# Shaping a nanobody against ArdR

The target is ArdR, a protein from Gammaproteobacteria, and the sequence shown may be a single domain of it.

Target sequence: MKTRQLFKAARKFRKDYCLQGGVVLIYNGQIYGWKDKVRSPCSEKPGAVAIDERGNRWIAAGGDPYNGAEKWEPISRGAEQHDQ

Starting nanobody: QVQLVESGGGSAQPGGSLRLSCAVSGSISSLLSVGWFRQAPGKQRELVARILVRPGTTNYADSVKGRFTISRDNGWNTVYLQSNSLKPEDSAVYYCNVLLFNGSGRELQLYWGQGTQVTVSS

Here is the predicted structure of the unmutated complex.
């Protein structure tokens, strides 16, 4: 899913469930939850993405699907759009 | 863990009706909402209808208002979508979902069913 489509999906999810603040959680292009903030990477599979209301993104990195991720890494907005 | 199984999909003529059912099993003590979403080929999954468990408020997509009705049994073990006056643009895979609180309300978890196909002939 393209970054723009991902942001649109997250905004729509927030509208559908009246969610403010926190981060929307996405894995394999599907929204699976929401958290009050970016935390507890071991609760997420590596490759999960968190998106806040401002469009900031984090990816759950390291670890494995059984034990969960080791950390949340910020995703730079400009650096991730290389399909120019 | 929560499991959702949709049924009641199938083919309909324009103007016809289908009643979709979603069997909900597992631990639902922290249930926030139940709903129906749909996804047509090449489109994003969209909300069709939703019940917020507290206070019992329903919401419908504009495209289905007056035609579709979401309901449930008293125990929230079955969620229904009565889909009347069906149109070809209602053709999609319909997914039941539930949203639960986890912990002290600091996280939400969505669960989805596998979906049931609705096809309305053109």
């Amino acid at each position: 899913m393209k970054t723009r489509q991902l942001f649109k999906a997250a905004r729509k999810f927030r509208k559908d469930y009246c969610l403010q603040g926190g981060v929307v959680l996405i894995y394999n292009g599907q929204i699976y939850g929401w958290k009050d903030k970016v935390r507890s990477p071991c609760s997420e599979k590596p490759g999960a993405v968190a998106i806040d209301e401002r469009g900031n993104r984090w990816i759950a990195a390291g670890g494995d699907p059984y034990n969960g991720a080791e950390k949340w890494e910020p995703i730079s907005r400009g650096a991730e759009q290389h399909d120019q | 863990q929560v499991q959702l199984v949709e049924s009641g999909g199938g083919s309909a003529q324009p103007g016809g009706s289908l009643r979709l059912s979603c069997a909900v099993s597992g631990s639902i003590s922290s249930l926030l909402s139940v709903g129906w979403f749909r996804q047509a080929p090449g489109k994003q999954r969209e909300l069709v209808a939703r019940i917020l468990v507290r206070p019992g408020t329903t919401n419908y997509a504009d495209s289905v208002k007056g035609r579709f009705t979401i309901s449930r049994d008293n125990g929230w073990n079955t969620v229904y979508l009565q889909s009347n006056s069906l149109k070809p643009e209602d053709s999609a895979v319909y997914y039941c979902n539930v949203l639960l609180f986890n912990g002290s309300g600091r996280e939400l978890q969505l669960y989805w069913g596998q979906g049931t196909q609705v096809t309305v002939s053109s």

Residues are numbered sequentially along each chain, not by an antibody scheme. All structures and binding effects here are computed rather than measured, and they may be mistaken.

The nanobody's third binding loop, CDR3, lies along an ArdR strand. The backbones of binder Arg106, Leu108 and Leu110 hydrogen bond to target Asp36, Trp34 and Tyr32, respectively, and binder Glu107 forms a salt bridge with target Arg39. On an ArdR helix, Tyr17 packs against binder Phe37, Arg50, Leu99 and Leu110 and hydrogen bonds to binder Asn97.

Each mutant is made from, and compared with, the best design so far, called the incumbent.

## The CDR3 strand and CDR1

What happens when binder Leu108, in CDR3, is changed to Asn?

Prediction: Binding stays about the same, so the incumbent remains. Asn loses leucine's packing on target Leu19 but keeps both the packing and the backbone bond with Trp34, adding a hydrogen bond to that residue's backbone. Binder Glu107 also gains a salt bridge with target Lys35. The polar gains may offset the hydrophobic loss.

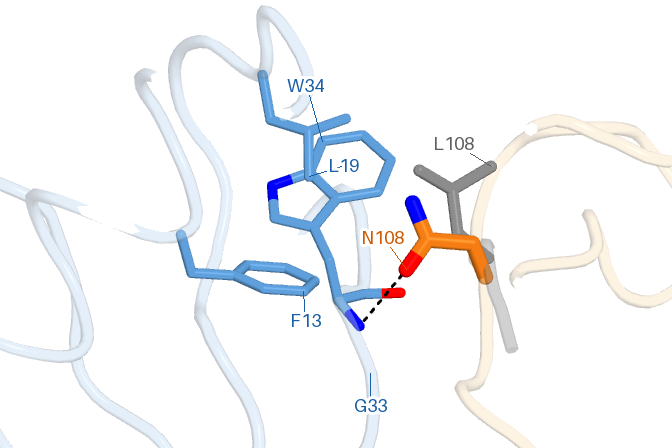
Leu108 to Asn beside target Phe13, Leu19, Gly33 and Trp34, with the old side chain gray, the new one orange and target residues blue. The close-ups each come from a single predicted structure, whose polar contacts are dashed; the text counts only contacts that most of the models share.

How does Ser33 to Arg, in the binder's CDR1, fare?

Prediction: This mutation is expected to weaken binding. Serine only grazes target Tyr17, and with arginine the complex cannot be modelled reliably. A long, charged side chain may be hard to fit here, though no dependable structure shows why.

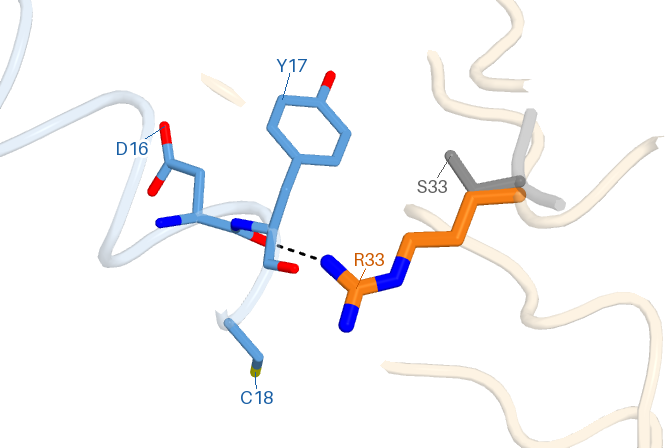
Ser33 to Arg near target Asp16, Tyr17 and Cys18.

What about binder Leu108 to Ala?

Prediction: Alanine is predicted to strengthen binding, and this mutant becomes the incumbent. It gives up target Leu19 while retaining the backbone bond and packing with Trp34. Binder Phe101 now packs on Trp34 too, suggesting that the smaller side chain makes room for a neighboring ring.

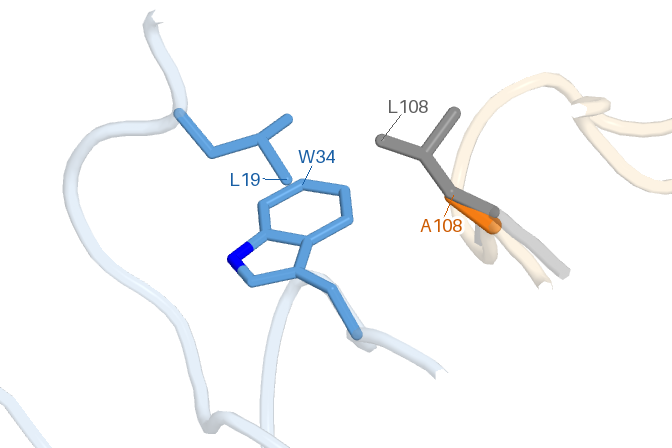
Leu108 to Ala with target Leu19 and Trp34.

## The aromatic patch and the CDR3 turn

What does binder Leu110 to Asn do, farther along CDR3?

Prediction: It is predicted to weaken binding greatly. In the incumbent, leucine packs on target Phe13, Ile31 and Tyr32, where helix and strand meet. The mutant yields no trustworthy arrangement. A polar amide is probably a poor partner for this oily, aromatic patch.

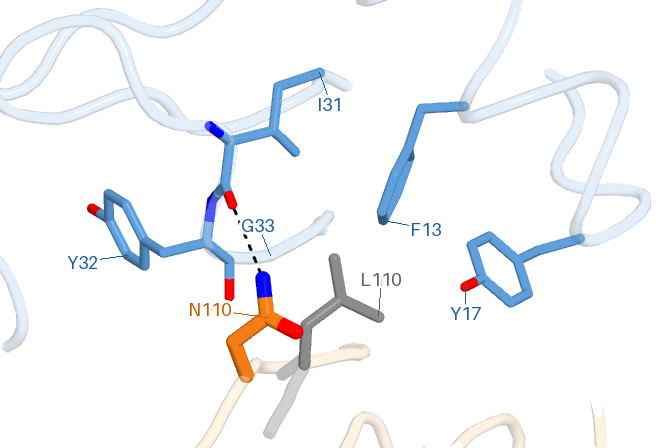
Leu110 to Asn among target Phe13, Tyr17, Ile31, Tyr32 and Gly33.

How does binder Leu99 to Phe, near the start of CDR3, compare?

Prediction: Little changes in modelled binding, and Leu99 stays. Leucine packs on target Tyr17, while the ring also reaches Phe13 and Leu19. However, binder Ala108 stops packing on target Trp34, so the extra reach may come at a neighbor's expense.

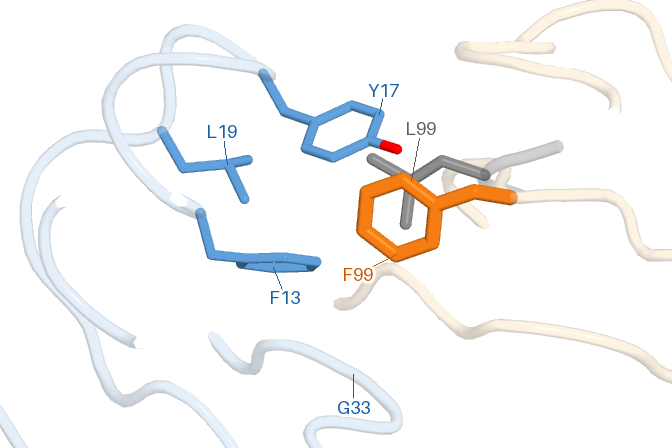
Leu99 to Phe near target Phe13, Tyr17, Leu19 and Gly33.

What follows from binder Leu110 to Ser?

Prediction: Serine is predicted to weaken binding. The backbone bond and packing with target Tyr32 survive, but the contacts with Phe13 and Ile31 disappear. Strand pairing apparently cannot make up for leaving that hydrophobic surface uncovered.

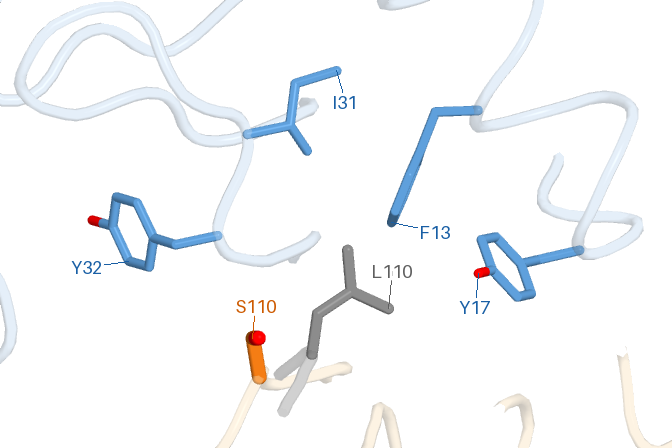
Leu110 to Ser with target Phe13, Tyr17, Ile31 and Tyr32.

What is the effect of binder Ser104 to Ala, in CDR3?

Prediction: Binding is expected to be essentially unchanged, and the mutation is not kept. Neither residue makes lasting contact with ArdR, so removing the hydroxyl probably matters little to the interface.

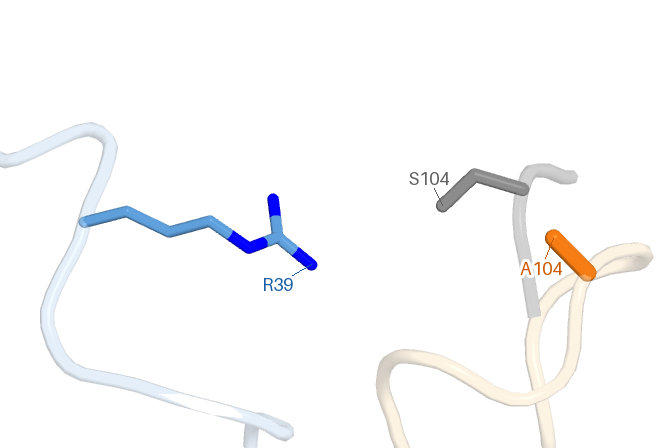
Ser104 to Ala, shown with target Arg39.

And binder Ala108 to Gly?

Prediction: The mutant is computed to bind about as well as the incumbent, which keeps its place. Glycine preserves the backbone bond to target Trp34 but loses alanine's packing there. In this setting, the methyl group seems to contribute little.

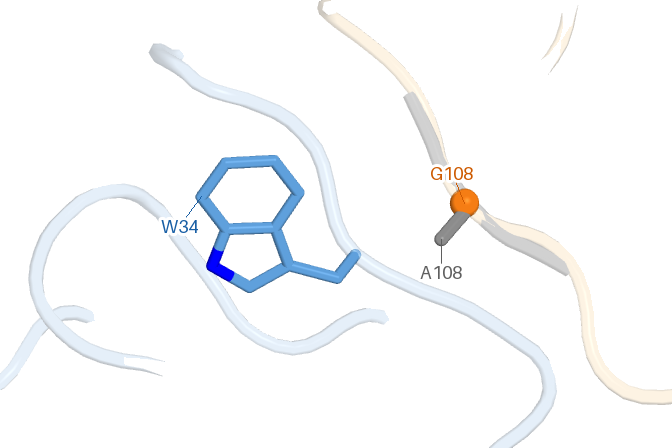
Ala108 to Gly beside target Trp34.

What happens with binder Leu99 to Tyr?

Prediction: This change is predicted to weaken binding sharply. Leucine rests on target Tyr17, whereas the mutant has no dependable placement on ArdR. Since phenylalanine is tolerated, the added hydroxyl is the likely problem, perhaps through crowding or burial without a hydrogen-bond partner.

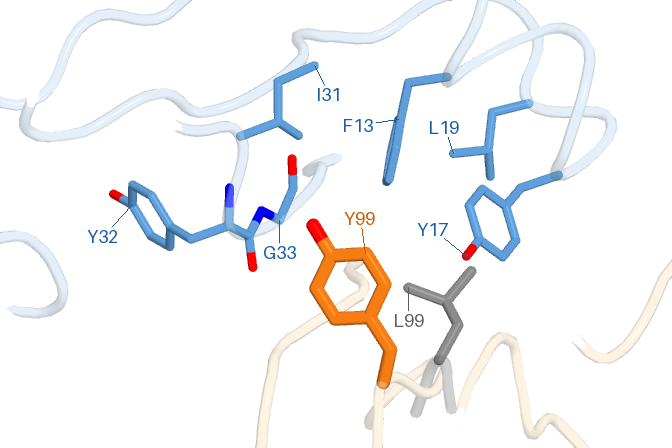
Leu99 to Tyr among target Phe13, Tyr17, Leu19, Ile31, Tyr32 and Gly33.

How does binder Leu110 to Phe turn out?

Prediction: Phenylalanine is predicted to strengthen binding greatly, giving a new incumbent that carries Ala108 and Phe110. The ring keeps leucine's contacts with target Phe13, Ile31 and Tyr32, including the backbone bond, and adds packing on Tyr17. A broad aromatic face probably fills this patch more completely. The gain comes even though binder Glu107 loses its salt bridge with target Arg39.

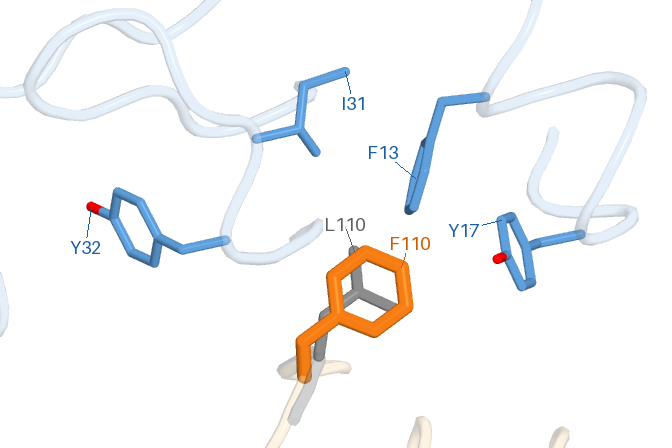
Leu110 to Phe with target Phe13, Tyr17, Ile31 and Tyr32.

## The charged loop and the hydrophobic center

What does binder Arg106 to Ile do in CDR3?

Prediction: The swap is predicted to weaken binding. Isoleucine retains the backbone bond to target Asp36 and the packing on Asp36 and Arg39, but it cannot form arginine's salt bridge with Asp36. That attraction seems to outweigh the cost of placing a positive charge near target Arg39.

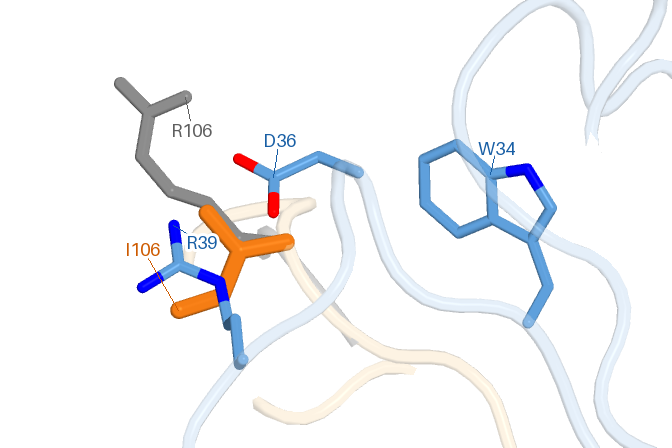
Arg106 to Ile near target Trp34, Asp36 and Arg39.

What about binder Leu99 to Ile?

Prediction: Isoleucine is predicted to weaken binding by a wide margin. Both isomers pack on target Tyr17, but in the mutant binder Phe110 loses Tyr17 and touches target Gly33 instead. Branching closer to the backbone may displace the ring, although these contacts only partly explain so large an effect.

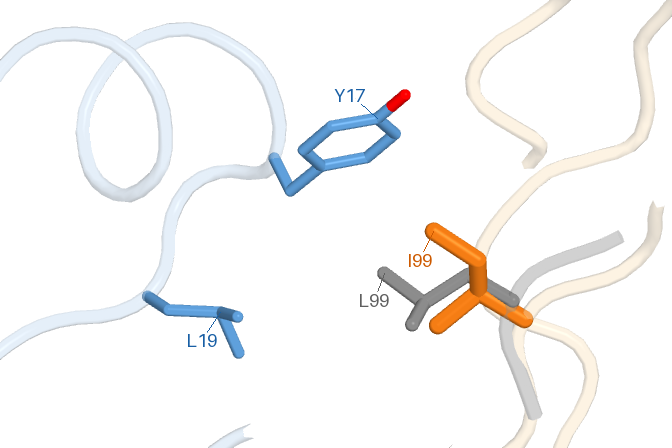
Leu99 to Ile beside target Tyr17 and Leu19.

How does binder Phe110 to Val compare?

Prediction: Much weaker binding is expected. Valine keeps target Phe13 and Tyr32, along with the backbone bond, but no longer reaches Tyr17 or Ile31. Binder Leu99 picks up a contact with Phe13 without rescuing the result. Position 110 appears to need size as well as hydrophobicity.

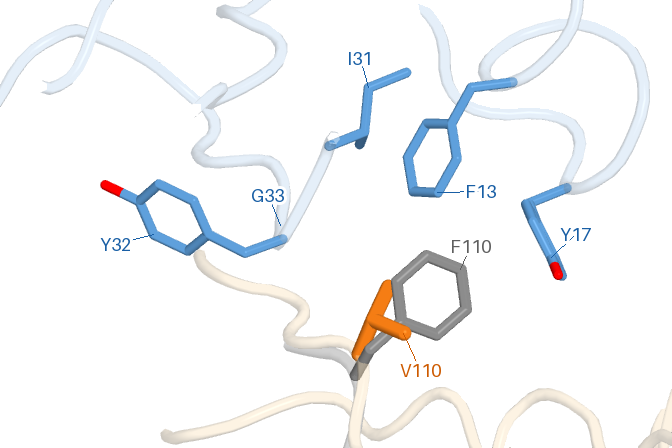
Phe110 to Val among target Phe13, Tyr17, Ile31, Tyr32 and Gly33.

What does binder Ala108 to Gly do now that Phe110 is present?

Prediction: Here it is predicted to weaken binding. Glycine again keeps the backbone bond to target Trp34 and loses the packing. This time binder Arg50 also trades its salt bridge and packing with target Asp16 for a hydrogen bond to that residue's backbone, while binder Leu47 and Leu52 gain contacts with target Asp16 and Cys18, respectively. The nanobody may be settling differently, and a mutation that is neutral in one design need not be neutral in another.

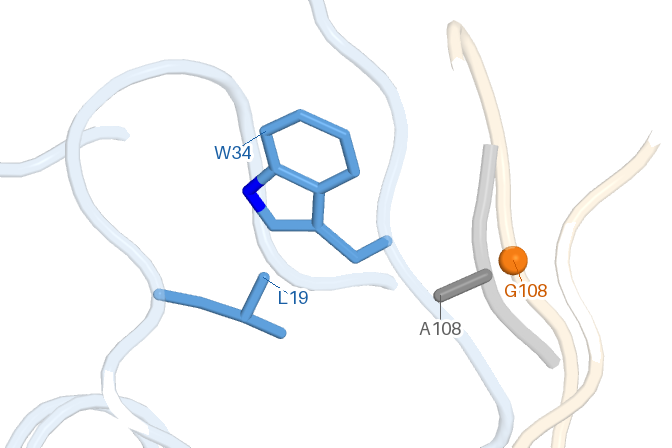
Ala108 to Gly with target Leu19 and Trp34.

## The flanks of the interface

What happens when binder Gln109, in CDR3, is changed to Tyr?

Prediction: The mutation is predicted to strengthen binding, and Tyr109 joins Ala108 and Phe110 in the incumbent. Glutamine merely brushes target Tyr32 and Gly33. Tyrosine packs on target Leu25, Tyr32 and Glu44 and hydrogen bonds to Glu44, while binder Glu107 regains its salt bridge with target Arg39. A ring with a polar tip seems to suit this mixed surface, even though binder Arg106 now lies near the like charge of target Lys37.

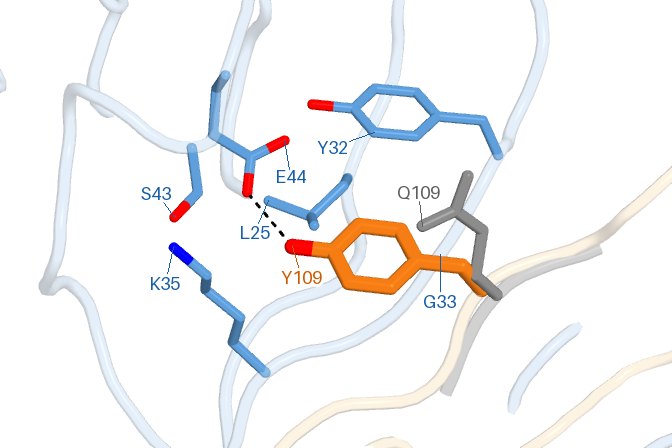
Gln109 to Tyr near target Leu25, Tyr32, Gly33, Lys35, Ser43 and Glu44.

What is the effect of binder Gly105 to Asp, in CDR3?

Prediction: No clear change in binding is expected, so Gly105 remains. Glycine skims target Trp34. Aspartate makes a backbone hydrogen bond to target Arg39, but no salt bridge. Binder Arg106 loses its own backbone bond to Arg39 and its closeness to target Lys37, and binder Phe101 leaves target Leu19. Gains and losses may roughly cancel.

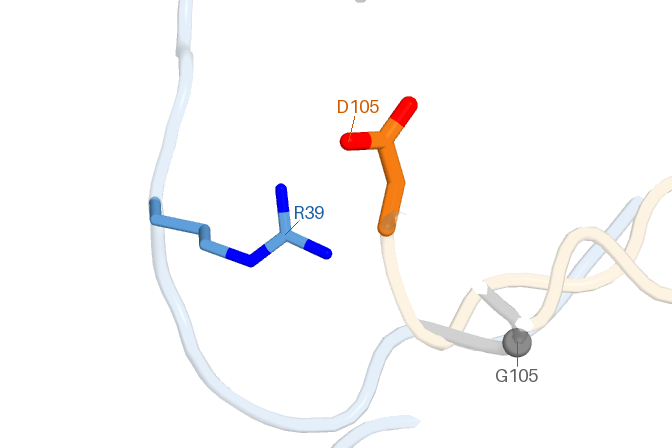
Gly105 to Asp near target Arg39, with the old binder laid onto the new pose.

How does binder Ser33 to Met fare?

Prediction: Methionine is predicted to weaken binding. It packs on target Tyr17, as serine does in this incumbent, but binder Arg50 loses its packing there and ends up near the positive charge of target Lys12. Together with the arginine mutant, this suggests that position 33 has little room for a long side chain.

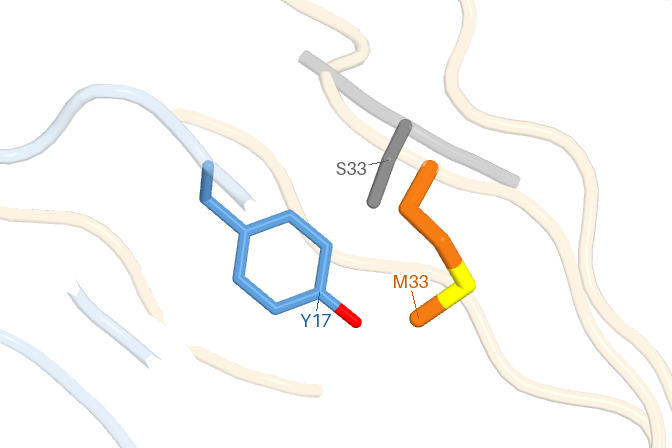
Ser33 to Met beside target Tyr17.

What does binder Tyr109 to Leu do?

Prediction: Leucine is expected to weaken binding. It makes only glancing contact with target Tyr32 and Gly33, losing tyrosine's packing on Leu25, Tyr32 and Glu44 and the hydrogen bond to Glu44. Binder Glu107 switches its salt bridge from target Arg39 to Lys35. Hydrophobicity alone seems insufficient, though the roles of the ring and the hydroxyl are not separated.

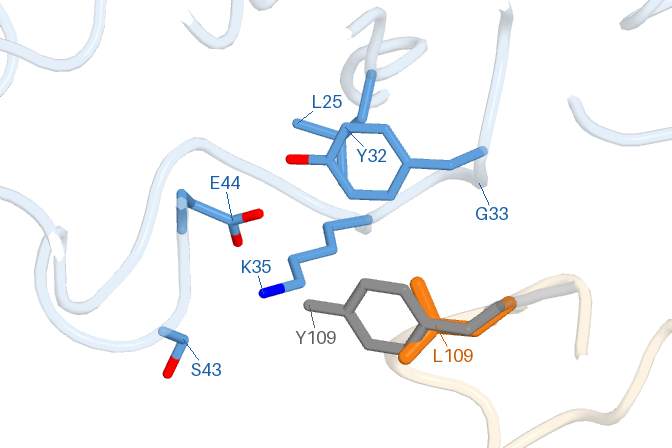
Tyr109 to Leu with target Leu25, Tyr32, Gly33, Lys35, Ser43 and Glu44.

## The whole interface

The best design carries Leu108 to Ala, Gln109 to Tyr and Leu110 to Phe. It is predicted to bind far more strongly than the starting nanobody, and its interface is modelled with confidence.

Final nanobody: QVQLVESGGGSAQPGGSLRLSCAVSGSISSLLSVGWFRQAPGKQRELVARILVRPGTTNYADSVKGRFTISRDNGWNTVYLQSNSLKPEDSAVYYCNVLLFNGSGREAYFYWGQGTQVTVSS

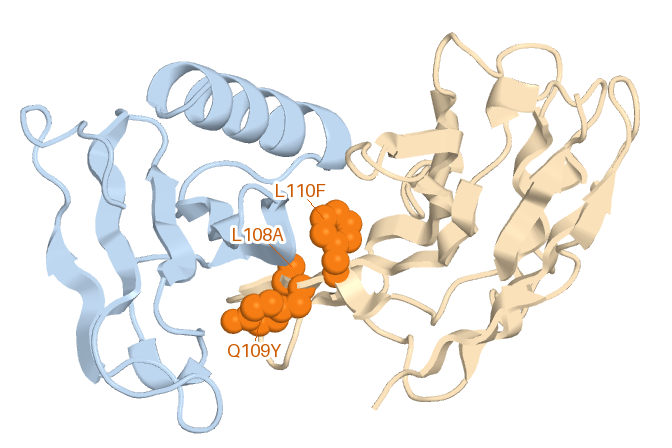
The final complex, with the target pale blue, the binder pale orange and the side chains that differ from the start as orange spheres.

The predictions favor a CDR3 that pairs its backbone with target Tyr32, Trp34 and Asp36 and presents well-fitted side chains along the way. Binder position 110 does best with phenylalanine, covering target Phe13, Tyr17, Ile31 and Tyr32. Position 109 prefers tyrosine, which reaches target Leu25 and Glu44. Alanine suits position 108, probably by leaving space for binder Phe101 on target Trp34, and arginine at 106 supplies a salt bridge to target Asp36. Against target Tyr17, the models favor a small residue at binder position 33 and leucine at 99, where phenylalanine is also tolerated in an earlier design.

The same predictions argue against small or polar residues at 110, tyrosine or isoleucine at 99, long side chains at 33, leucine at 109, giving up the charge at 106, and glycine at 108 once Phe110 is in place.